The target is tail tubular protein A.

Target sequence: MALASYSDLKTEIANYLGRDDLTSQIPTFIQLAEKRLERDLRIRHMLKVVEATTTAGDSTVGMPEDFLSMKDIHIESDPIRTLKFQSTSNFYRNARPNDRGVPVDYTLLGSEFKLAPTPDSAYTLRMVYYYQPDILSDSNPSNLFLANCPDLLLYGALAEAEPYLMNDERVQTWASLYDRGLASLRASDDDSEYPSSPMSITLATR

Starting binder sequence: GPLSRLVKKLDRLDEDFKRRRGSGRELRRQAREFRREAERLAEEYRGDEGWRRTFELLVRHFEELEEEFERAERREQ

Structure prediction before any mutation:
């Protein structure tokens, strides 16, 4: 079954629920599933790259509006200098108020990134981060989640719906299938360009 | 109930495969047995479309495992 659009997804959810009187509620179930995926999913398709320029004497850099979490941040230099994440408490525990230089650490505070030491010049920061996908709607009928993990949207939305229907076994099953699909997607995304598996070695010895 | 039991079987097969507990042939045989169980339950619930579709969903998941285990079995040969 191909779930190519928001309309297809709504129809499929209705089919699994086995009811035609919940049409107005299905968008809410989908929105809740999208919020769950925003918490649970960090895959390559959610990555964006942006550059920002620091200002001497200013320890802050603005956070993109669609920021979910940082993958990597470095100064574009030769050699490249990667910044290390610090918890907010560690960042400020180790702060040296008058220290200026090339930033080596960062933290997240509110809607900003904080850098330490405070930049002594304009540096180009390159950030690779996971972004919040656009939400699905009638006017926005496809997004990153529907394109890359339509089954997780389906299972997640069904899991959100079933408490209203008082059918706890089906809810548990859909929640379990969500967890299984999430684990599978994470494993698939974690696959890297490693050398051949032991299976290749076995074939070589025949 | 029978639905939750099937999900546990699905998870067990997946875990056994990842941990190399059993041959690809044996795991495929088990997946086929569980798929047929899910098919029988889907037929039993034919009067409730939502429940029938939920069992059919498990049928598809066991079918995917059968295919995965078949591919692994071929690589072992």
């Amino acid at each position: 079954m191909a779930l190519a659009s928001y309309s297809d997804l709504k129809t499929e959810i209705a089919n699994y629920l086995g009811r035609d009187d919940l049409t107005s509620q299905i968008p809410t179930f989908i929105q809740l599933a999208e919020k769950r995926l925003e918490r649970d999913l960090r895959i390559r398709h959610m990555l964006k790259v942006v550059e920002a320029t620091t200002t001497a004497g200013d320890s802050t850099v603005g956070m993109p509006e669609d920021f979910l979490s940082m993958k990597d941040i470095h100064i574009e230099s030769d050699p490249i200098r990667t910044l290390k994440f610090q918890s907010t408490s560690n960042f400020y525990r180790n702060a040296r108020p008058n220290d200026r230089g090339v930033p080596v650490d960062y933290t997240l505070l509110g809607s900003e990134f904080k850098l330490a030491p405070t930049p002594d010049s304009a540096y180009t920061l390159r950030m690779v981060y996971y972004y919040q996908p656009d939400i699905l709607s009638d006017s926005n009928p496809s997004n990153l989640f529907l394109a890359n993990c339509p089954d997780l949207l389906l299972y997640g939305a069904l899991a959100e719906a079933e408490p209203y229907l008082m059918n706890d076994e089906r809810v548990q099953t859909w929640a379990s299938l969500y967890d299984r699909g999430l684990a599978s997607l994470r494993a698939s995304d974690d696959d890297s360009e490693y050398p051949s598996s032991p299976m290749s070695i076995t074939l070589a010895t025949r | 109930g029978p639905l939750s039991r099937l999900v546990k079987k699905l998870d067990r097969l997946d875990e056994d495969f990842k941990r190399r507990r059993g041959s690809g042939r044996e795991l495929r045989r088990q997946a086929r047995e569980f798929r047929r169980e899910a098919e029988r339950l889907a037929e039993e619930y034919r009067g409730d479309e939502g429940w029938r579709r939920t069992f059919e969903l498990l049928v598809r998941h066991f079918e995917e495992l059968e295919e995965e285990f078949e591919r692994a079995e071929r690589r072992e040969q």

Nothing here comes from experiment: all structures and effects on binding are computational predictions.

## Step 1: Gly1→Arg/Thr54→Trp

After Gly1→Arg/Thr54→Trp, the binder is predicted to hold the target far more loosely than the starting design, which remains the running best. Binder Thr54, in helix 3, originally rests against target Trp174, while the N-terminal Gly1 only grazes target Glu169. The variant cannot be placed reliably on the target. An indole may be too large for the threonine's space, although the arginine could share the blame.

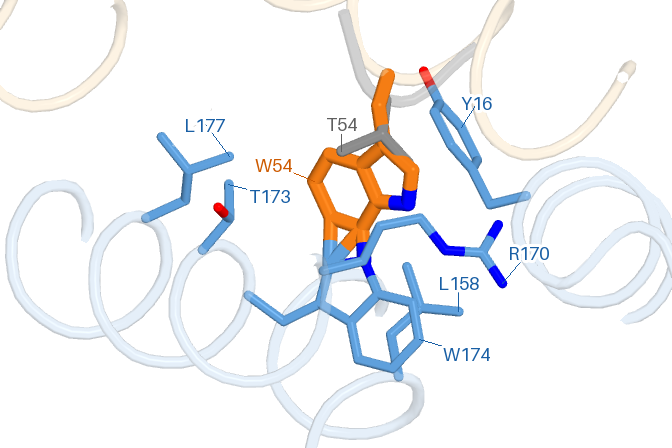
Thr54→Trp near target Arg170, Thr173 and Trp174, with the old side chain in gray, the new one in orange and target residues in blue. These views use one predicted model apiece and draw its polar contacts as dashes; some don't hold up in repeat predictions, and the text doesn't count them.

## Step 2: Thr54→Ile

The binder carrying Thr54→Ile roughly matches the running best in predicted binding. Isoleucine keeps the contact with target Trp174 and also reaches Arg170 and Thr173. It shares threonine's β-branched shape, which may explain why it fits, but the wider contact brings no clear gain and Thr54 stays.

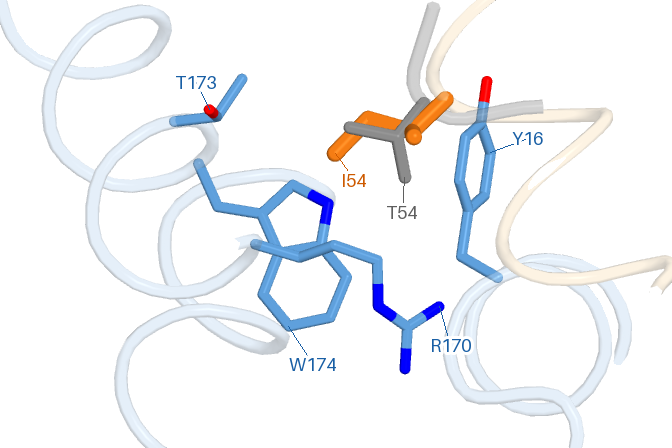
Thr54→Ile among target Tyr16, Arg170, Thr173 and Trp174.

## Step 3: Pro2→His/Leu57→Phe

Computed affinity following Pro2→His/Leu57→Phe turns out far lower. Binder Pro2, at the start of helix 1, hardly meets target Glu169, whereas Leu57 in helix 3 nestles against target Tyr16, Tyr155 and Leu177. No dependable complex emerges, and the pair is dropped. A rigid phenyl ring may overfill this hydrophobic site, though the loss of proline is not tested separately.

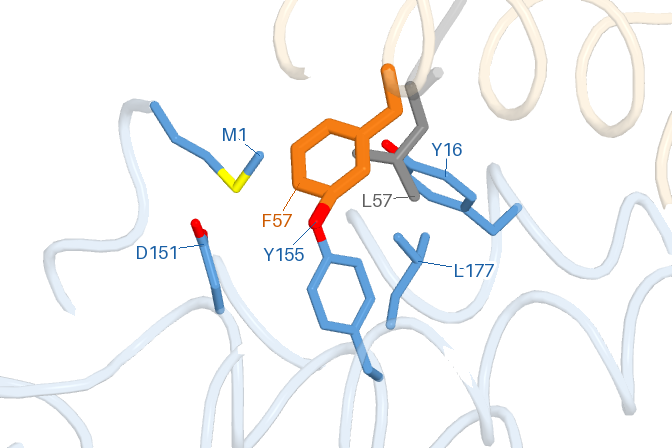
Leu57→Phe beside target Tyr16, Tyr155 and Leu177.

## Step 4: Gly50→Trp

Judged against the running best, Gly50→Trp confers greatly diminished binding in the prediction. Binder Gly50, in helix 3, lightly brushes target Asn15, Tyr16, Gly18 and Arg170. With tryptophan there, the binder finds no convincing placement. The helix probably approaches the target too closely to admit so large a side chain, and glycine is retained.

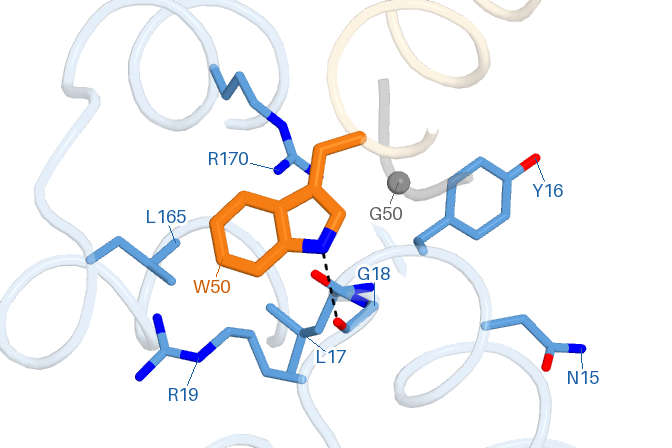
Gly50→Trp near target Asn15, Tyr16, Gly18 and Arg170.

## Step 5: Gly50→Val/His61→Trp

The predicted change in binding for Gly50→Val/His61→Trp is a large decrease. Binder His61, further along helix 3, hydrogen-bonds to target Tyr155 and Arg180 and leans on Leu177. The variant's arrangement is too uncertain to assign new contacts. Both substitutions add bulk facing the target, so either could crowd the interface, and neither is kept.

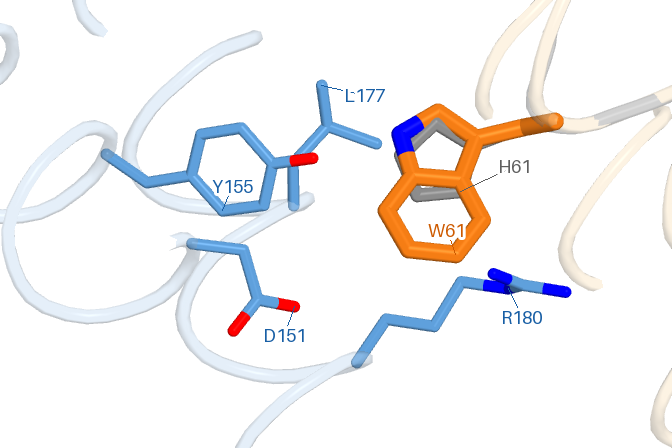
His61→Trp, overlaid on the earlier design's pose, near target Tyr155, Leu177 and Arg180.

## Step 6: Glu49→Arg/His61→Asn

After Glu49→Arg/His61→Asn, the binder is expected to grip the target more tightly than the running best does. Binder Glu49, in helix 3, only skims target Asn15, but arginine lies against that residue and forms a salt bridge with target Asp20. Binder Asn61 meanwhile gives up the histidine's hydrogen bonds, retaining faint contact with target Leu177 and Arg180. The new charge pair plausibly outweighs that loss, although the two effects are not separated. Both substitutions are carried forward.

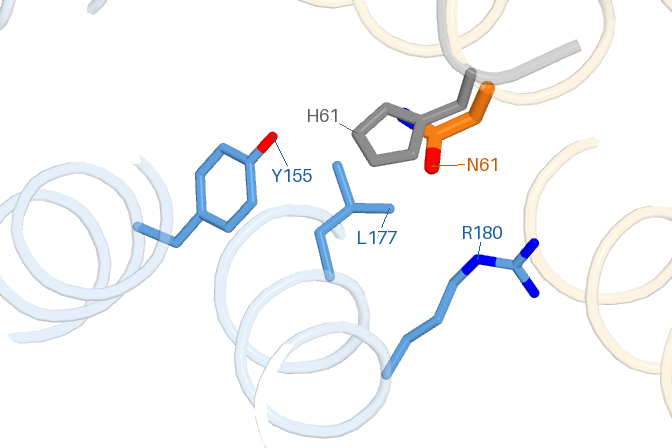
His61→Asn beside target Tyr155, Leu177 and Arg180.

## Step 7: Leu3→Ile

The binder carrying Leu3→Ile falls far short of the running best in modelled binding. Binder Leu3, in helix 1, fits against target Glu169, Arg170 and Thr173 and makes a backbone hydrogen bond to Glu169. Its isomer yields no trustworthy complex and is discarded. Since the two are similar in size and hydrophobicity, shape is the likely cause: branching next to the backbone may disturb the packing or the start of the helix.

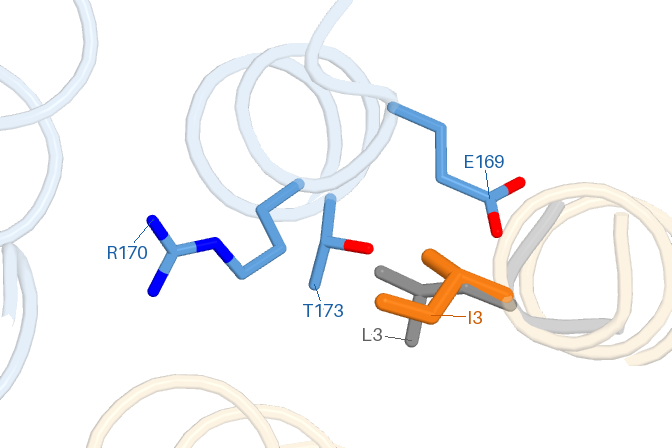
Leu3→Ile next to target Glu169, Arg170 and Thr173.

## Step 8: Arg53→Glu/Leu57→Glu

Predicted affinity following Arg53→Glu/Leu57→Glu comes out lower. Binder Arg53, in helix 3, forms a salt bridge with target Glu12 and lies along Asn15 and Tyr16. Glutamate keeps the Tyr16 contact but puts a negative charge near Glu12. Binder Glu57 hydrogen-bonds to target Tyr16 and Tyr155, yet loses the leucine's contact with Leu177.

Elsewhere, the salt bridge from binder Arg49 to target Asp20 disappears, as does a backbone hydrogen bond from binder Gly1 to target Glu169. Repulsion and the cost of removing water from a carboxylate probably exceed what the new bonds repay. The running best stands.

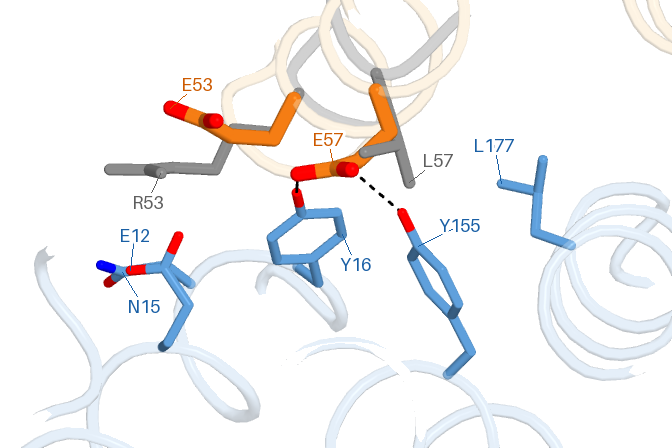
Arg53→Glu/Leu57→Glu with target Glu12, Tyr16, Tyr155 and Leu177.

## Step 9: Asp14→Glu/Thr54→Ala

Relative to the running best, Asp14→Glu/Thr54→Ala gives much weaker computed binding. Binder position 14, in helix 1, keeps its salt bridge to target Arg180 with either acid. In the running best, binder Thr54 touches target Arg170 and Thr173 and hydrogen-bonds to Trp174, whereas alanine scarcely reaches Tyr16 and Arg170. Binder Leu3 also loses its packing against target Glu169, while binder Asn61 gains a hydrogen bond to target Arg180. An underfilled site at position 54 is the likelier cause, though it is not isolated. Neither substitution is adopted.

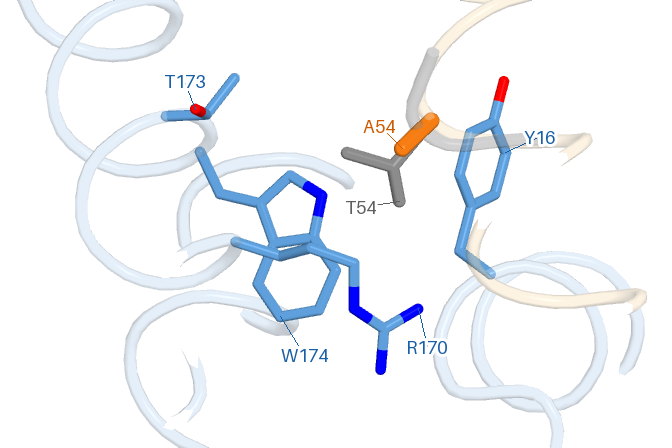
Thr54→Ala among target Tyr16, Arg170, Thr173 and Trp174.

## Step 10: Val7→Leu

For Val7→Leu, the predicted change in binding is an increase. Binder Val7, in helix 1, meets target Thr173, and the longer leucine spreads across Gln172, Thr173 and Ser176. Covering more of this target helix probably accounts for the gain, perhaps helped by leucine's greater preference for helices. The variant becomes the running best.

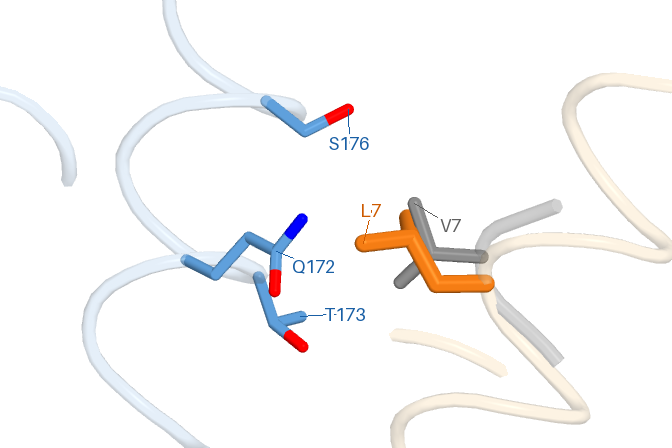
Val7→Leu alongside target Gln172, Thr173 and Ser176.

## Step 11: Arg53→Ile/Leu57→Phe

After Arg53→Ile/Leu57→Phe, the modelled hold on the target is far looser than that of the running best. No reliable bound structure results, and the pair is rejected. Isoleucine cannot replace the salt bridge from binder Arg53 to target Glu12, and phenylalanine may fit poorly among target Tyr16, Tyr155 and Leu177. Phe57 has now appeared in two large losses, but never alone.

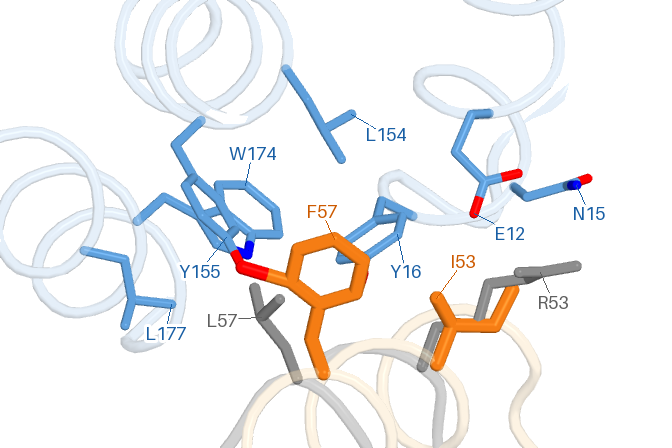
Arg53→Ile/Leu57→Phe near target Glu12, Tyr16, Tyr155 and Leu177.

## Step 12: Asp11→Leu/Glu68→Ile

The binder carrying Asp11→Leu/Glu68→Ile is predicted to outperform the running best. Binder Asp11, in helix 1, has only glancing contact with target Ser176 and Arg180, and leucine merely grazes Arg180. Position 68, in helix 3, has no persistent target contact before or after. The contacts therefore do not explain the gain, though replacing two acids with hydrophobic residues might steady the binder's own fold. Both substitutions are kept.

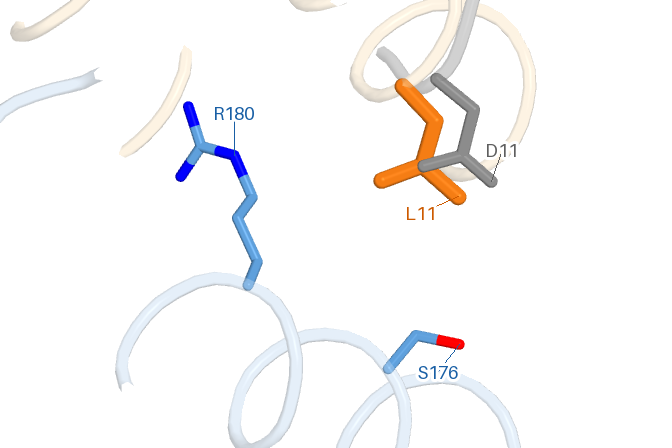
Asp11→Leu near target Ser176 and Arg180.

## Step 13: Trp51→Tyr/Thr54→Ser

Affinity following Trp51→Tyr/Thr54→Ser is computed to be far lower. Binder Trp51, in helix 3, lies against target Glu169 and Arg170, and tyrosine preserves both contacts while adding a hydrogen bond to Asp168. Binder Ser54 still touches target Arg170 but lacks the threonine's hydrogen bond to Trp174. Threonine's methyl group may both fill space and orient its hydroxyl. The pair is set aside.

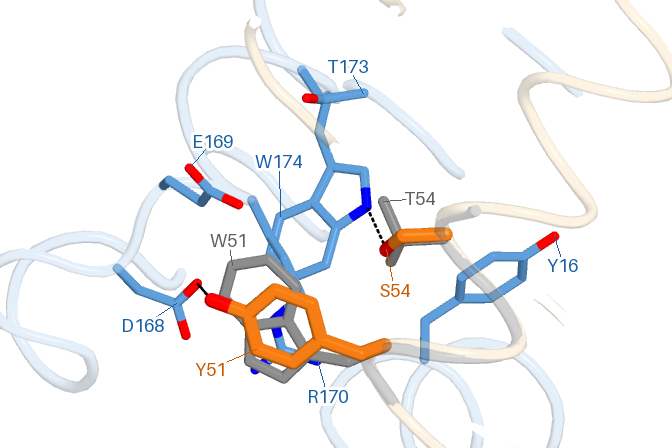
Trp51→Tyr/Thr54→Ser with target Asp168, Glu169, Arg170 and Trp174.

## Step 14: Trp51→Tyr

Judged against the running best, Trp51→Tyr alone confers essentially no change in predicted binding. The tyrosine contacts target Asp168 and Arg170 and hydrogen-bonds to Asp168 and the backbone of Glu169. Binder Leu3 gains a backbone hydrogen bond to target Glu169, and binder Thr54 and Leu58 now meet target Thr173. These additions bring no net advantage, so Trp51 stays. The result does point to Thr54→Ser as the main source of the previous step's loss.

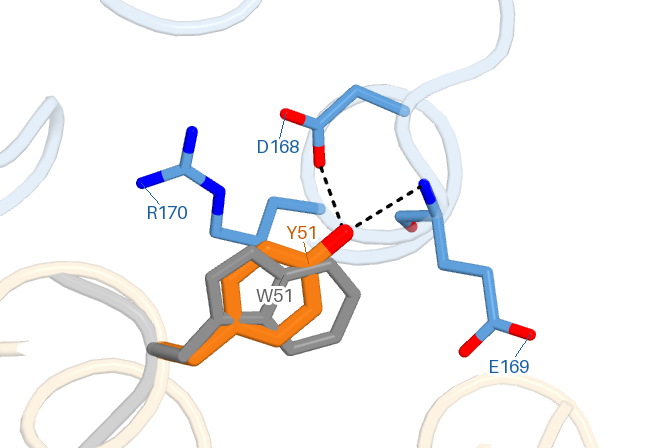
Trp51→Tyr beside target Asp168, Glu169 and Arg170.

## Step 15: Glu67→Ala

The computed change in binding for Glu67→Ala is negligible. Neither side chain at this helix 3 position of the binder makes lasting contact with the target, which is consistent with the charge being dispensable there. The running best keeps Glu67.

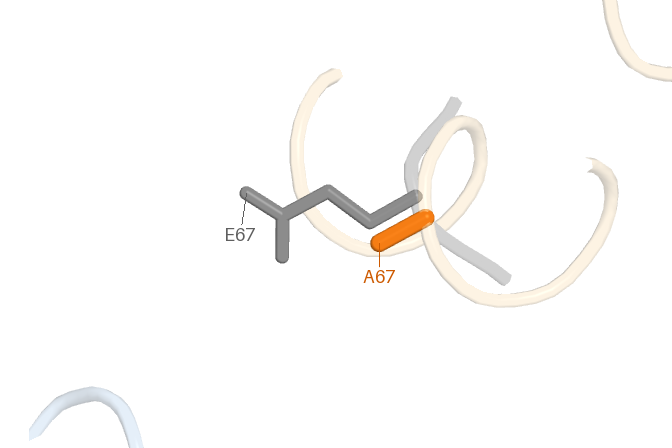
Glu67→Ala, with no target residue near enough to be drawn.

## Step 16: Arg20→Met

After Arg20→Met, the binder is expected to hold the target about as tightly as the running best does. Binder Arg20, in a loop, brushes target Ala204, and methionine makes no consistent contact. The hydrogen bond from binder Arg60 to target Tyr16 also vanishes, suggesting that neither interaction contributes much. The substitution is not carried forward.

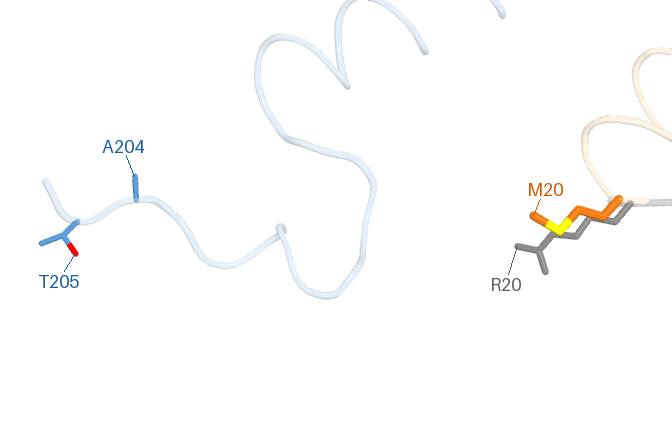
Arg20→Met near target Ala204 and Thr205.

## Step 17: Thr54→Asp/Ile68→Val

The binder carrying Thr54→Asp/Ile68→Val underperforms the running best by a wide margin in predicted binding. It has no well-defined position on the target and is discarded. Binder Ile68 has no regular target contact to lose, so suspicion falls on position 54. There, aspartate would put a charge where threonine sits against target Arg170 and hydrogen-bonds to Trp174. A contribution from Val68 cannot be excluded.

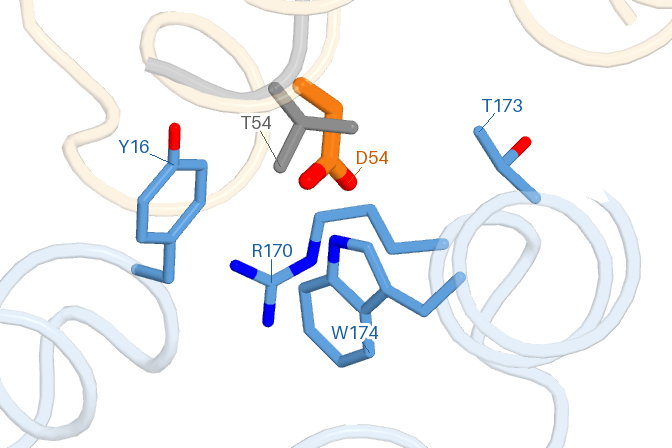
Thr54→Asp, overlaid on the earlier design's pose, among target Tyr16, Arg170, Thr173 and Trp174.

## The overall best design

The best design comes from step 12 and carries Val7→Leu/Asp11→Leu/Glu49→Arg/His61→Asn/Glu68→Ile. It is predicted to bind far better than the starting design, through a confidently modelled interface.

Final binder sequence: GPLSRLLKKLLRLDEDFKRRRGSGRELRRQAREFRREAERLAEEYRGDRGWRRTFELLVRNFEELEEIFERAERREQ

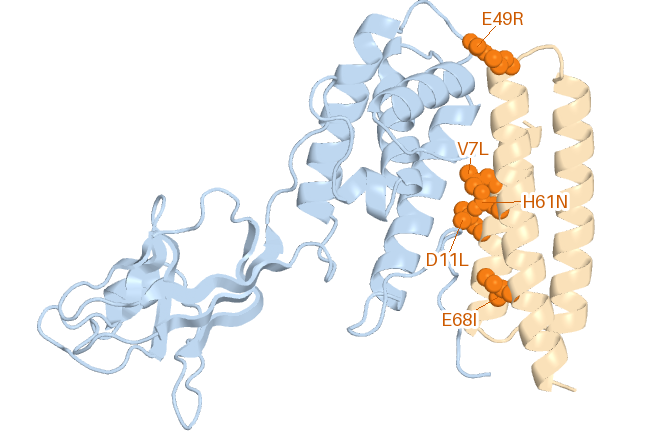
The whole final complex, with the target in pale blue, the binder in pale orange and side chains that differ from the start as orange spheres.

## What this target wants from a binder

The predictions favor closely fitted side chains on helices 1 and 3. On helix 1, they favor leucine at positions 3 and 7, covering the target helix from Glu169 to Ser176, with Leu10 and Asp14 meeting target Arg180. On helix 3, they favor Leu57 against target Tyr16, Tyr155 and Leu177, and accept either tryptophan or tyrosine at position 51. Position 54, beside target Trp174, appears to need a medium-sized β-branched residue, threonine or isoleucine.

Around this core, the predictions favor complementary charges, with binder Arg49 facing target Asp20 and binder Arg53 facing target Glu12. Binder Asn61, which hydrogen-bonds to target Arg180 in the final model, is supported only together with Arg49. Hydrophobic residues at positions 11 and 68 are likewise supported only as a pair.

The clearest things to avoid are bulk at Gly50, isoleucine at position 3 and serine at position 54. Paired substitutions also argue against tryptophan, alanine or aspartate at 54, phenylalanine or glutamate at 57, and loss of the positive charge at 53. Extra hydrogen bonds alone do not ensure better predicted binding, which seems to depend more on matching shape and charge.